# Mutating a minibinder against a heme-binding protein from Triparma

The target, a heme-binding protein from Triparma, has the sequence: MSSASLRLAGALNITSRIIAECRARGYPPVAVSILSCAGNAVNTAVMDGCSPVVFPGMAESKARVAVGFKMSSRDFGDKYLSSGSPAKIMQLDNMCSISNLAMFPGGVTIKDKSGRIVGGVGVSGASGDQDEELALLGSEAYKEVVE

The starting design, an 81-residue minibinder, has the sequence: MTYTATYVKEGEKYRLTVVDENGEEVAMVLLDEKLKPKVVAFLAQIAIENAGDTDFTVKGKSDDEAYEEEFKGYAAKLPSQ

The predicted pose of the binder on its target:
Amino acid sequence: MSSASLRLAGALNITSRIIAECRARGYPPVAVSILSCAGNAVNTAVMDGCSPVVFPGMAESKARVAVGFKMSSRDFGDKYLSSGSPAKIMQLDNMCSISNLAMFPGGVTIKDKSGRIVGGVGVSGASGDQDEELALLGSEAYKEVVE
Amino acid sequence: MTYTATYVKEGEKYRLTVVDENGEEVAMVLLDEKLKPKVVAFLAQIAIENAGDTDFTVKGKSDDEAYEEEFKGYAAKLPSQ
Repeated sequence: MSSASLRLAGALNITSRIIAECRARGYPPVAVSILSCAGNAVNTAVMDGCSPVVFPGMAESKARVAVGFKMSSRDFGDKYLSSGSPAKIMQLDNMCSISNLAMFPGGVTIKDKSGRIVGGVGVSGASGDQDEELALLGSEAYKEVVE
Repeated sequence: MTYTATYVKEGEKYRLTVVDENGEEVAMVLLDEKLKPKVVAFLAQIAIENAGDTDFTVKGKSDDEAYEEEFKGYAAKLPSQ
């Protein structure tokens, strides 16, 4: 049984913060994906000018890693890519391709005020560092919602 | 530490759950397709290593008898190089 539930109002606040920060910083337009702890879609947004074909799926793949493995999609990739044999790297790459798991920056966990993971958010459309910066800014905005 | 990795069908998707010996959830991943047992075992290893444990054993479980037999074989060989 899940003990923590992601509130829609919080997810919408995350999305709004990401869009606002993306514009304020002049980054390329992004897609945002927010998943519950169980991995089910809660909110998806695509900024004007962001390709709706590629980036929403990538954002979701990053969020899926965050909630599923309880770590950023950067950390998911970095540990394995930095220490893996060529065979392990190829196996992970194949797994990501068939499972829609992203091993690139831009996915992070969403935590409530008590530190419990309530979901994940993924961002895609800008550089990996920009995607992750936006995701982190958004994830912190969740706690602004009254609970 | 000893972990249990459970891979079961959930509607049209598949869920991998990895729990430690105290019942604490290390990973819970919803996957779009039925993956080969070796791939799922590898995902469990990644989850455990990312949680900070490099000296572990894994018990593999599934809701499909033939799959489970193959899966627990791969899980028992973890961690793989």

The target site combines hydrophobic residues (Phe69, Met71, Phe76, Tyr80, Ile98, Leu101) with polar ones (Arg64, Lys70, Lys79, Ser99, Asn100). The binder meets it with its third strand, the adjoining loops and its first helix. All structures and binding outcomes here are computed predictions; none comes from an assay.

Each round mutates the running best, initially the starting design. Mutations always belong to the binder.

## Round 1

Met28→His and Leu30→Gln alter the strand, where Met28 hydrogen-bonds backbone to backbone with target Gly68 and Leu30 grazes the target. Phe42→Leu and Asn50→Thr replace helix residues lying against target Tyr80 and Met71, respectively. Once these are made, the binder is predicted to grip far more loosely. It has no reliable placement, so the cause cannot be traced.

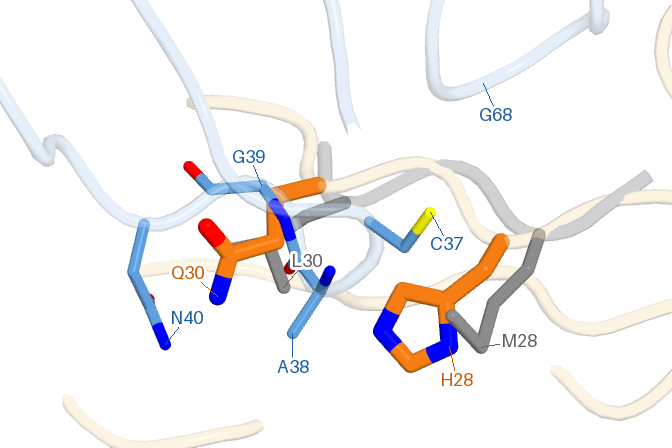
Met28→His and Leu30→Gln near target Ala38 and Gly68, with old side chains gray, new ones orange and target residues blue. In every panel, a dashed line is a polar contact in that particular model; the description keeps to bonds found in a majority of the models.

## Round 2

Asp32→Glu lengthens a loop residue that bonds with target Arg64 and Asn100, while Ile46→Leu reshapes a helix residue touching target Phe76, Tyr80 and Leu92. The prediction is a loss in affinity. Glu32 keeps the Arg64 salt bridge but loses Asn100 and approaches target Glu60, which may repel it. Leu46 exchanges target Leu92 for Phe69 and Lys79.

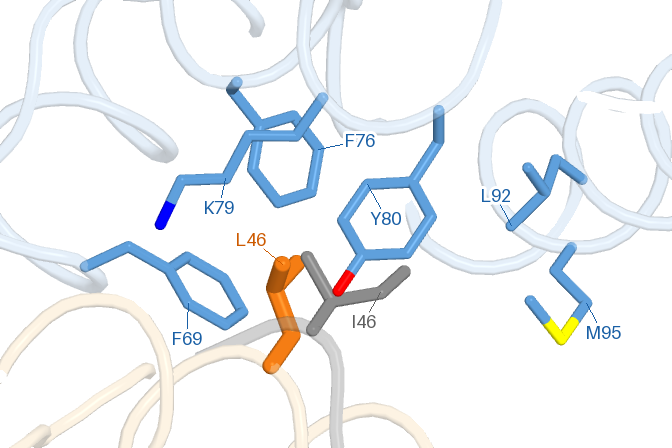
Ile46→Leu among target Phe69, Phe76, Lys79 and Tyr80.

## Round 3

Leu43→Phe enlarges a helix residue that skims target Phe69, Met95 and Leu101; Ile46→Ser shrinks the one against target Phe76 and Tyr80. The predicted effect on binding is a large reduction. No dependable complex emerges, but a small polar serine plausibly leaves those rings poorly covered.

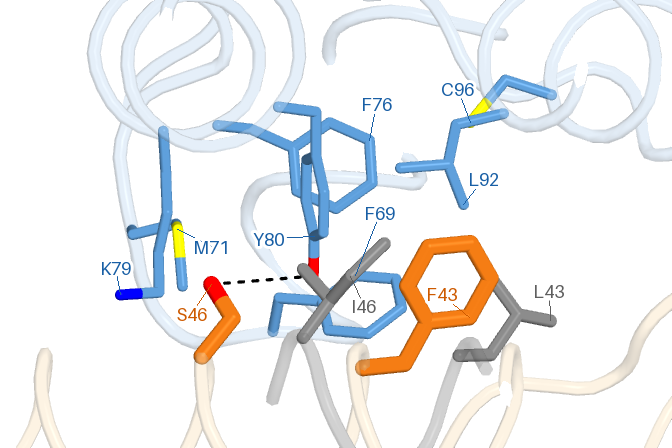
Leu43→Phe and Ile46→Ser near target Phe69, Phe76 and Tyr80.

## Round 4

Ala27→Gln changes a strand residue just reaching target Gly68 and Phe69, and Phe42→Thr removes a ring from target Tyr80 and Gln91. If both are introduced, binding is expected to be severely impaired. The binder's position becomes uncertain, perhaps because both mutations put polar groups beside aromatic surface.

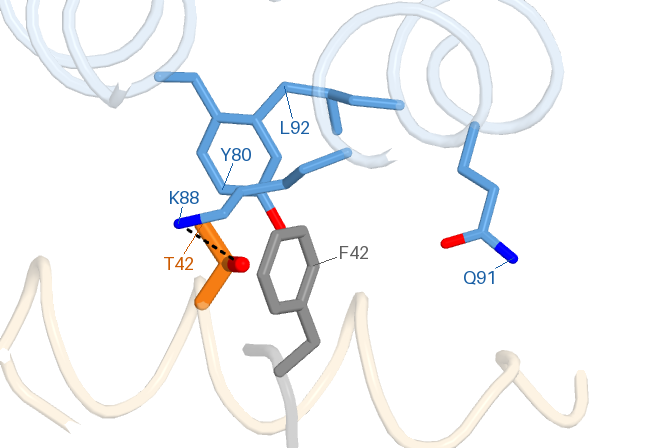
Phe42→Thr near target Tyr80 and Gln91.

## Round 5

Asn50→Ala trims a residue touching target Met71 and Lys79, while Ser80→Pro replaces a tail residue whose backbone bonds to target Lys88. Following these mutations, the target is predicted to be bound worse. Ala50 retains only Met71, Pro80 makes no lasting contact, and binder Glu49 loses its backbone bond to target Lys79. The lost hydrogen bonds probably contribute.

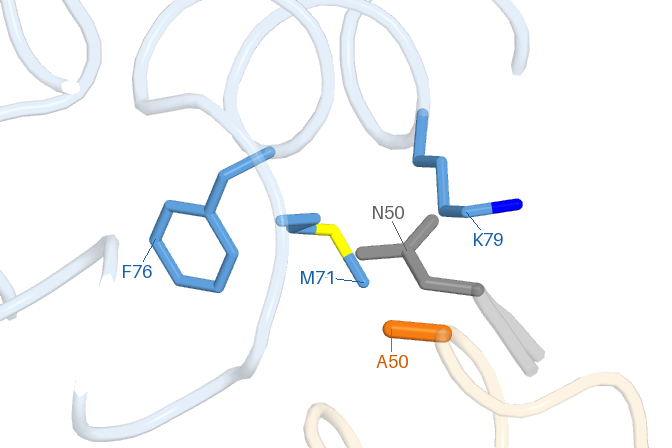
Asn50→Ala beside target Met71, Phe76 and Lys79.

## Round 6

Asp32→Glu, at the contact with target Arg64 and Asn100, now accompanies Ala47→Leu, at a helix contact with target Phe69. This variant is predicted to bind much less tightly. No credible pose results. Since Glu32 still allowed one in round 2, crowding by Leu47 is a reasonable suspicion.

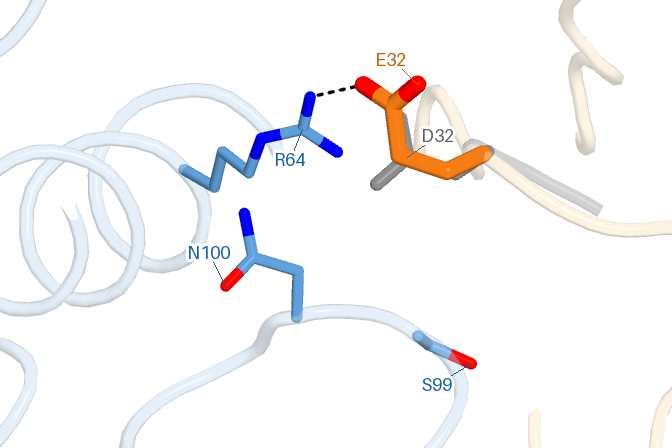
Asp32→Glu near target Arg64, Ser99 and Asn100.

## Round 7

Val29→Ile enlarges a strand residue resting on target Gly68 and Phe69. Glu49→Tyr replaces a helix residue whose backbone bonds to target Lys79. With both made, the modelled grip is far looser. The binder cannot be placed with confidence, leaving no contacts to explain why.

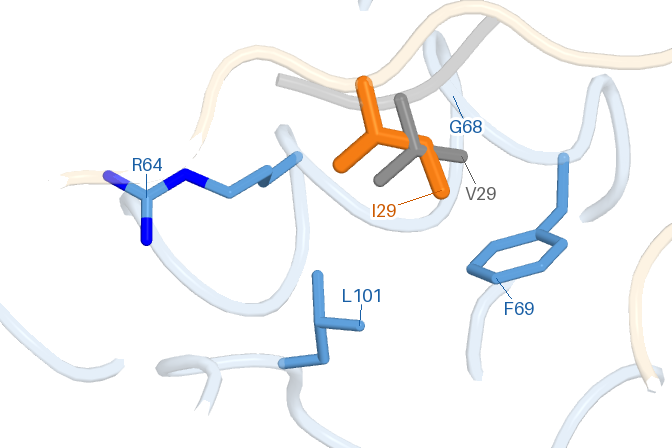
Val29→Ile near target Gly68, Phe69 and Leu101.

## Round 8

Ala27→Asp and Leu31→Val change strand residues by target Phe69 and Leu101, respectively. Ile46→Met alters the contact with target Phe76 and Tyr80, and Ser80→Arg the one with target Lys88. A large loss in affinity is predicted. No trustworthy pose remains; a charge beside Phe69 is one possible cause among several.

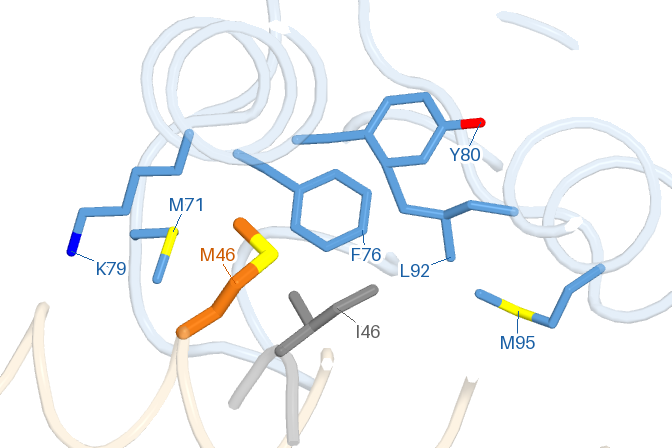
Ile46→Met near target Met71, Phe76 and Tyr80.

## Round 9

Two loops change: Glu25→Ser removes the salt-bridge partner of target Lys70, and Leu35→Phe enlarges the contact with target Ile98. The computed effect on binding is roughly neutral, and the starting design remains the running best. Ser25 hardly reaches Lys70, whereas Phe35 covers target Met95 as well as Ile98. Added hydrophobic contact may offset the lost bridge, or neither may matter much.

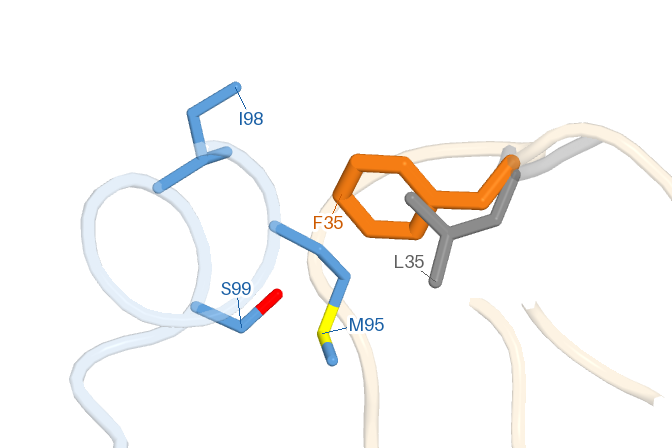
Leu35→Phe near target Met95 and Ile98, with the old binder laid onto the new pose.

## Round 10

Glu25→Gln and Val26→Thr alter residues beside target Lys70. Leu35→Ala shortens the contact with target Ile98, and Glu49→Leu replaces the backbone partner of target Lys79. If these are introduced, the predicted verdict is strong impairment. The pose is unresolved. Losing the charge of Glu25 was tolerated in round 9, so suspicion falls more on the other changes, including lost coverage of Ile98.

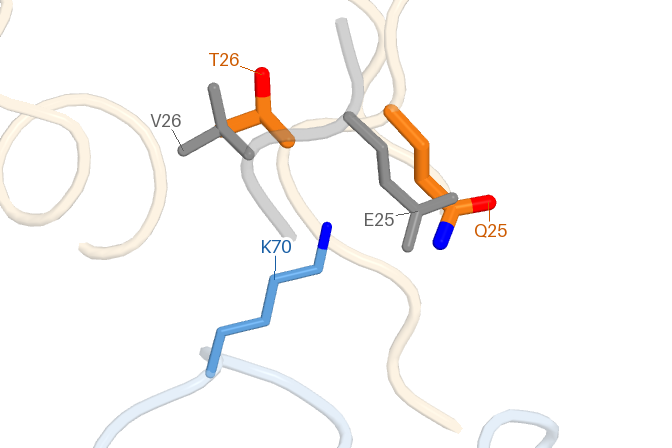
Glu25→Gln and Val26→Thr beside target Lys70.

## Round 11

Glu33→Lys reverses the charge of a loop residue brushing target Ile98, and Phe42→Val shrinks the contact with target Tyr80 and Gln91. Following both, the target is predicted to be bound better, and this variant becomes the running best.

The pose shifts. Lys33 lies against target Ser97 and Ile98, Val42 keeps Tyr80, and binder Leu43 settles against target Phe69 and Phe76. Binder Asp32 loses its salt bridge to target Arg64 but rests on Asn100. The helix may be seated more closely, although neither mutation can take sole credit, and smaller residues at position 42 also appeared in the losses of rounds 1 and 4.

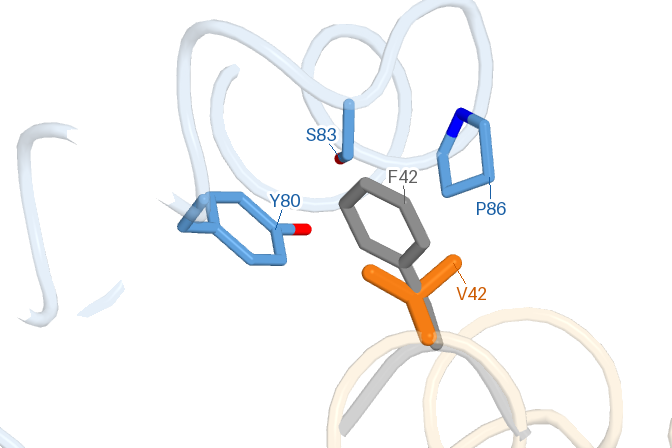
Phe42→Val near target Tyr80 and Ser83, with the old binder laid onto the new pose.

## Round 12

Leu31→Met changes the contact with target Leu101, and Leu43→Ile the one with target Phe69, Phe76 and Tyr80. The variant is predicted to bind far less tightly than the new running best. In a shifted pose, Met31 has no persistent partner and Ile43 keeps only Phe69. The Arg64 salt bridge returns, but apparently cannot compensate for the lost hydrophobic contact.

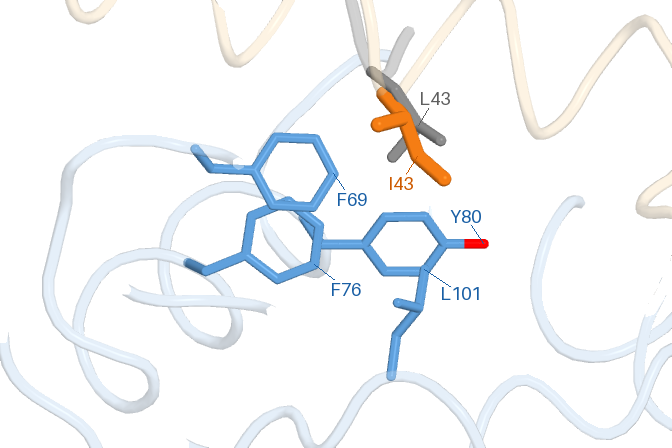
Leu43→Ile near target Phe69, Phe76 and Tyr80.

## Round 13

Ala27→Val enlarges a residue now resting on target Phe69, while Leu35→Gly removes the side chain against target Ile98. Once both are made, the expected grip is much looser. The binder moves: Val27 keeps Phe69, but Gly35 loses Ile98, and binder Asp32 and Val42 leave target Asn100 and Tyr80, respectively. Glycine probably both uncovers Ile98 and loosens the loop.

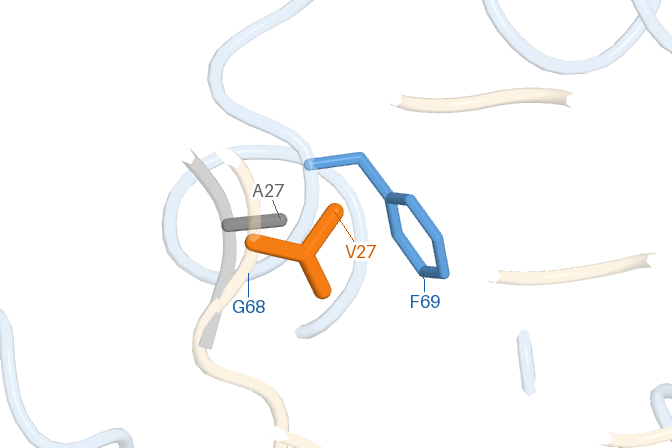
Ala27→Val beside target Gly68 and Phe69.

## Round 14

Leu31→Asn makes the contact with target Leu101 polar. Asn50→Asp charges a residue that touches target Met71 and bonds to the Lys70 backbone. The prediction is lower affinity. In an altered pose, Asn31 bonds to the backbone of target Ser99, and Asp50 to target Lys79 and Tyr80. These bonds seem not to repay the lost contacts with target Leu101, Lys70 and Asn100.

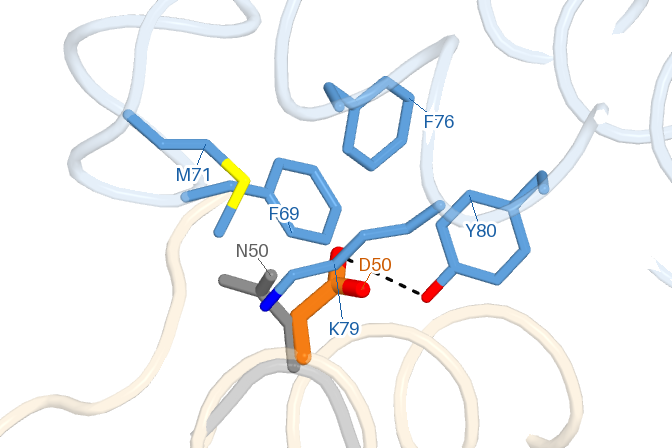
Asn50→Asp near target Met71, Lys79 and Tyr80, with the old binder laid onto the new pose.

## Round 15

Asp32→Gln neutralizes the partner of target Asn100, and Leu43→Ile again alters the contact with target Phe69, Phe76 and Tyr80. The modelled effect on binding is a reduction. As the pose shifts, Gln32 moves to target Arg64, while Ile43 touches target Phe69, Met95 and Leu101. As in round 12, Phe76 and Tyr80 are missed, suggesting that branching near the backbone suits position 43 poorly.

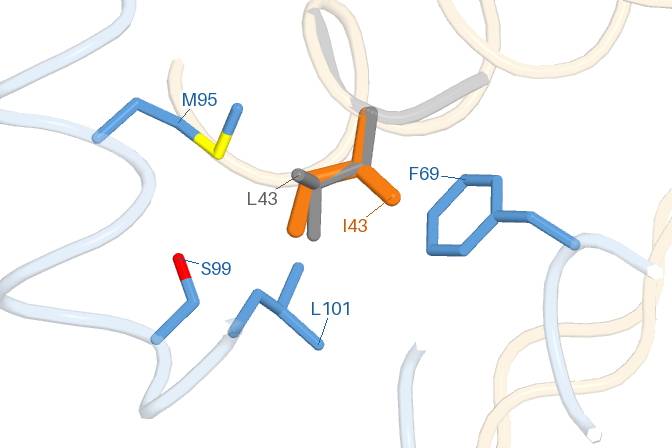
Leu43→Ile near target Phe69, Met95 and Leu101, with the old binder laid onto the new pose.

## Round 16

Val26→Leu changes a residue grazing target Gly68 and Lys70, and Met28→Ser one that touches target Ala38 and pairs with the Gly68 backbone. Leu43→Phe enlarges the contact with target Phe69, Phe76 and Tyr80, while Lys59→Ile alters a fourth-strand residue with no steady target partner. If all are introduced, binding is predicted to improve greatly, making this the running best.

Phe43 keeps the aromatic contacts and also reaches target Ile98 and Leu101. Ser28 preserves the backbone pairing, Leu26 remains peripheral, and Ile59 stays off the interface. Binder Glu25 exchanges its salt bridge with target Lys70 for a backbone hydrogen bond, and binder Asp32 gains bonds to target Ser99 and the Asn100 backbone. Phe43 filling the hydrophobic patch is a plausible explanation, but it is never tested alone. Its opposite outcome in round 3 may reflect the accompanying Ser46 or the earlier background.

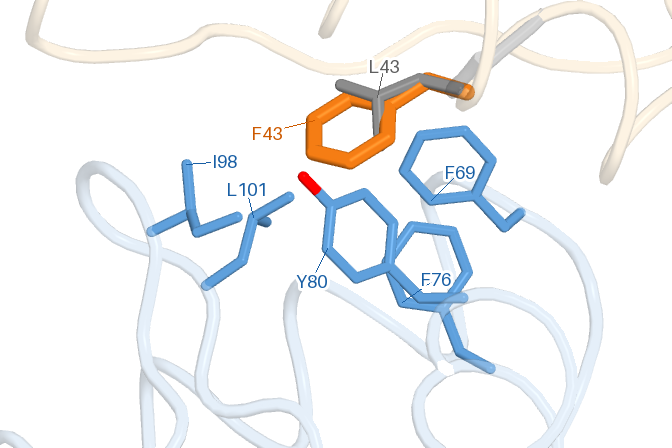
Leu43→Phe among target Phe69, Phe76, Tyr80, Ile98 and Leu101.

## The final design and what the target favors

The best design overall carries the mutations of rounds 11 and 16. It is predicted to bind far better than the start, through a confidently modelled interface, and has the sequence: MTYTATYVKEGEKYRLTVVDENGEELASVLLDKKLKPKVVAVFAQIAIENAGDTDFTVIGKSDDEAYEEEFKGYAAKLPSQ

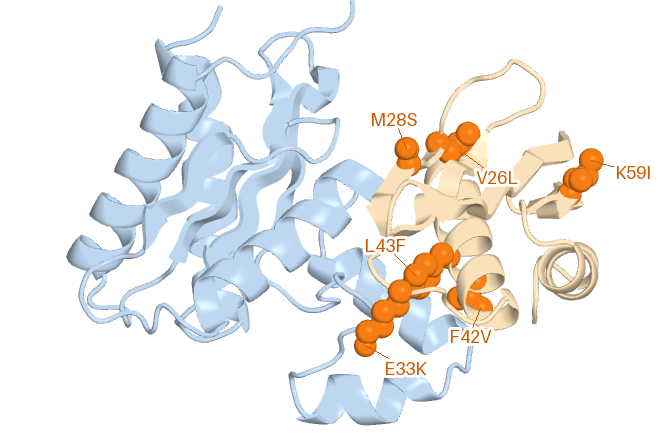
The final complex, with the target pale blue, the binder pale orange and side chains differing from the start as orange spheres.

The predictions favor a hydrophobic helix face against the target's aromatic patch: Phe43 spanning target Phe69 through to Leu101, Ile46 covering target Met71, Phe76 and Tyr80, and Val42 beside Tyr80. Around these, they favor small Ala27 and Val29 against target Phe69, Leu31 against target Leu101, and a sizeable hydrophobic residue at position 35 over target Ile98.

Hydrogen bonds secure the edges. The binder backbone at position 28 pairs with target Gly68, Asp32 and Lys33 engage the target loop around Ser99, and Asn50 bonds to the backbone of target Phe69 and Lys70. Salt bridges to target Arg64 and Lys70 appear dispensable.

The predictions disfavor isoleucine at position 43, serine at 46, bulk at 27 or 47, a tiny residue at 35, and replacement of Leu31, Asp32 or Asn50. Because every round combines mutations, each of these preferences remains an inference.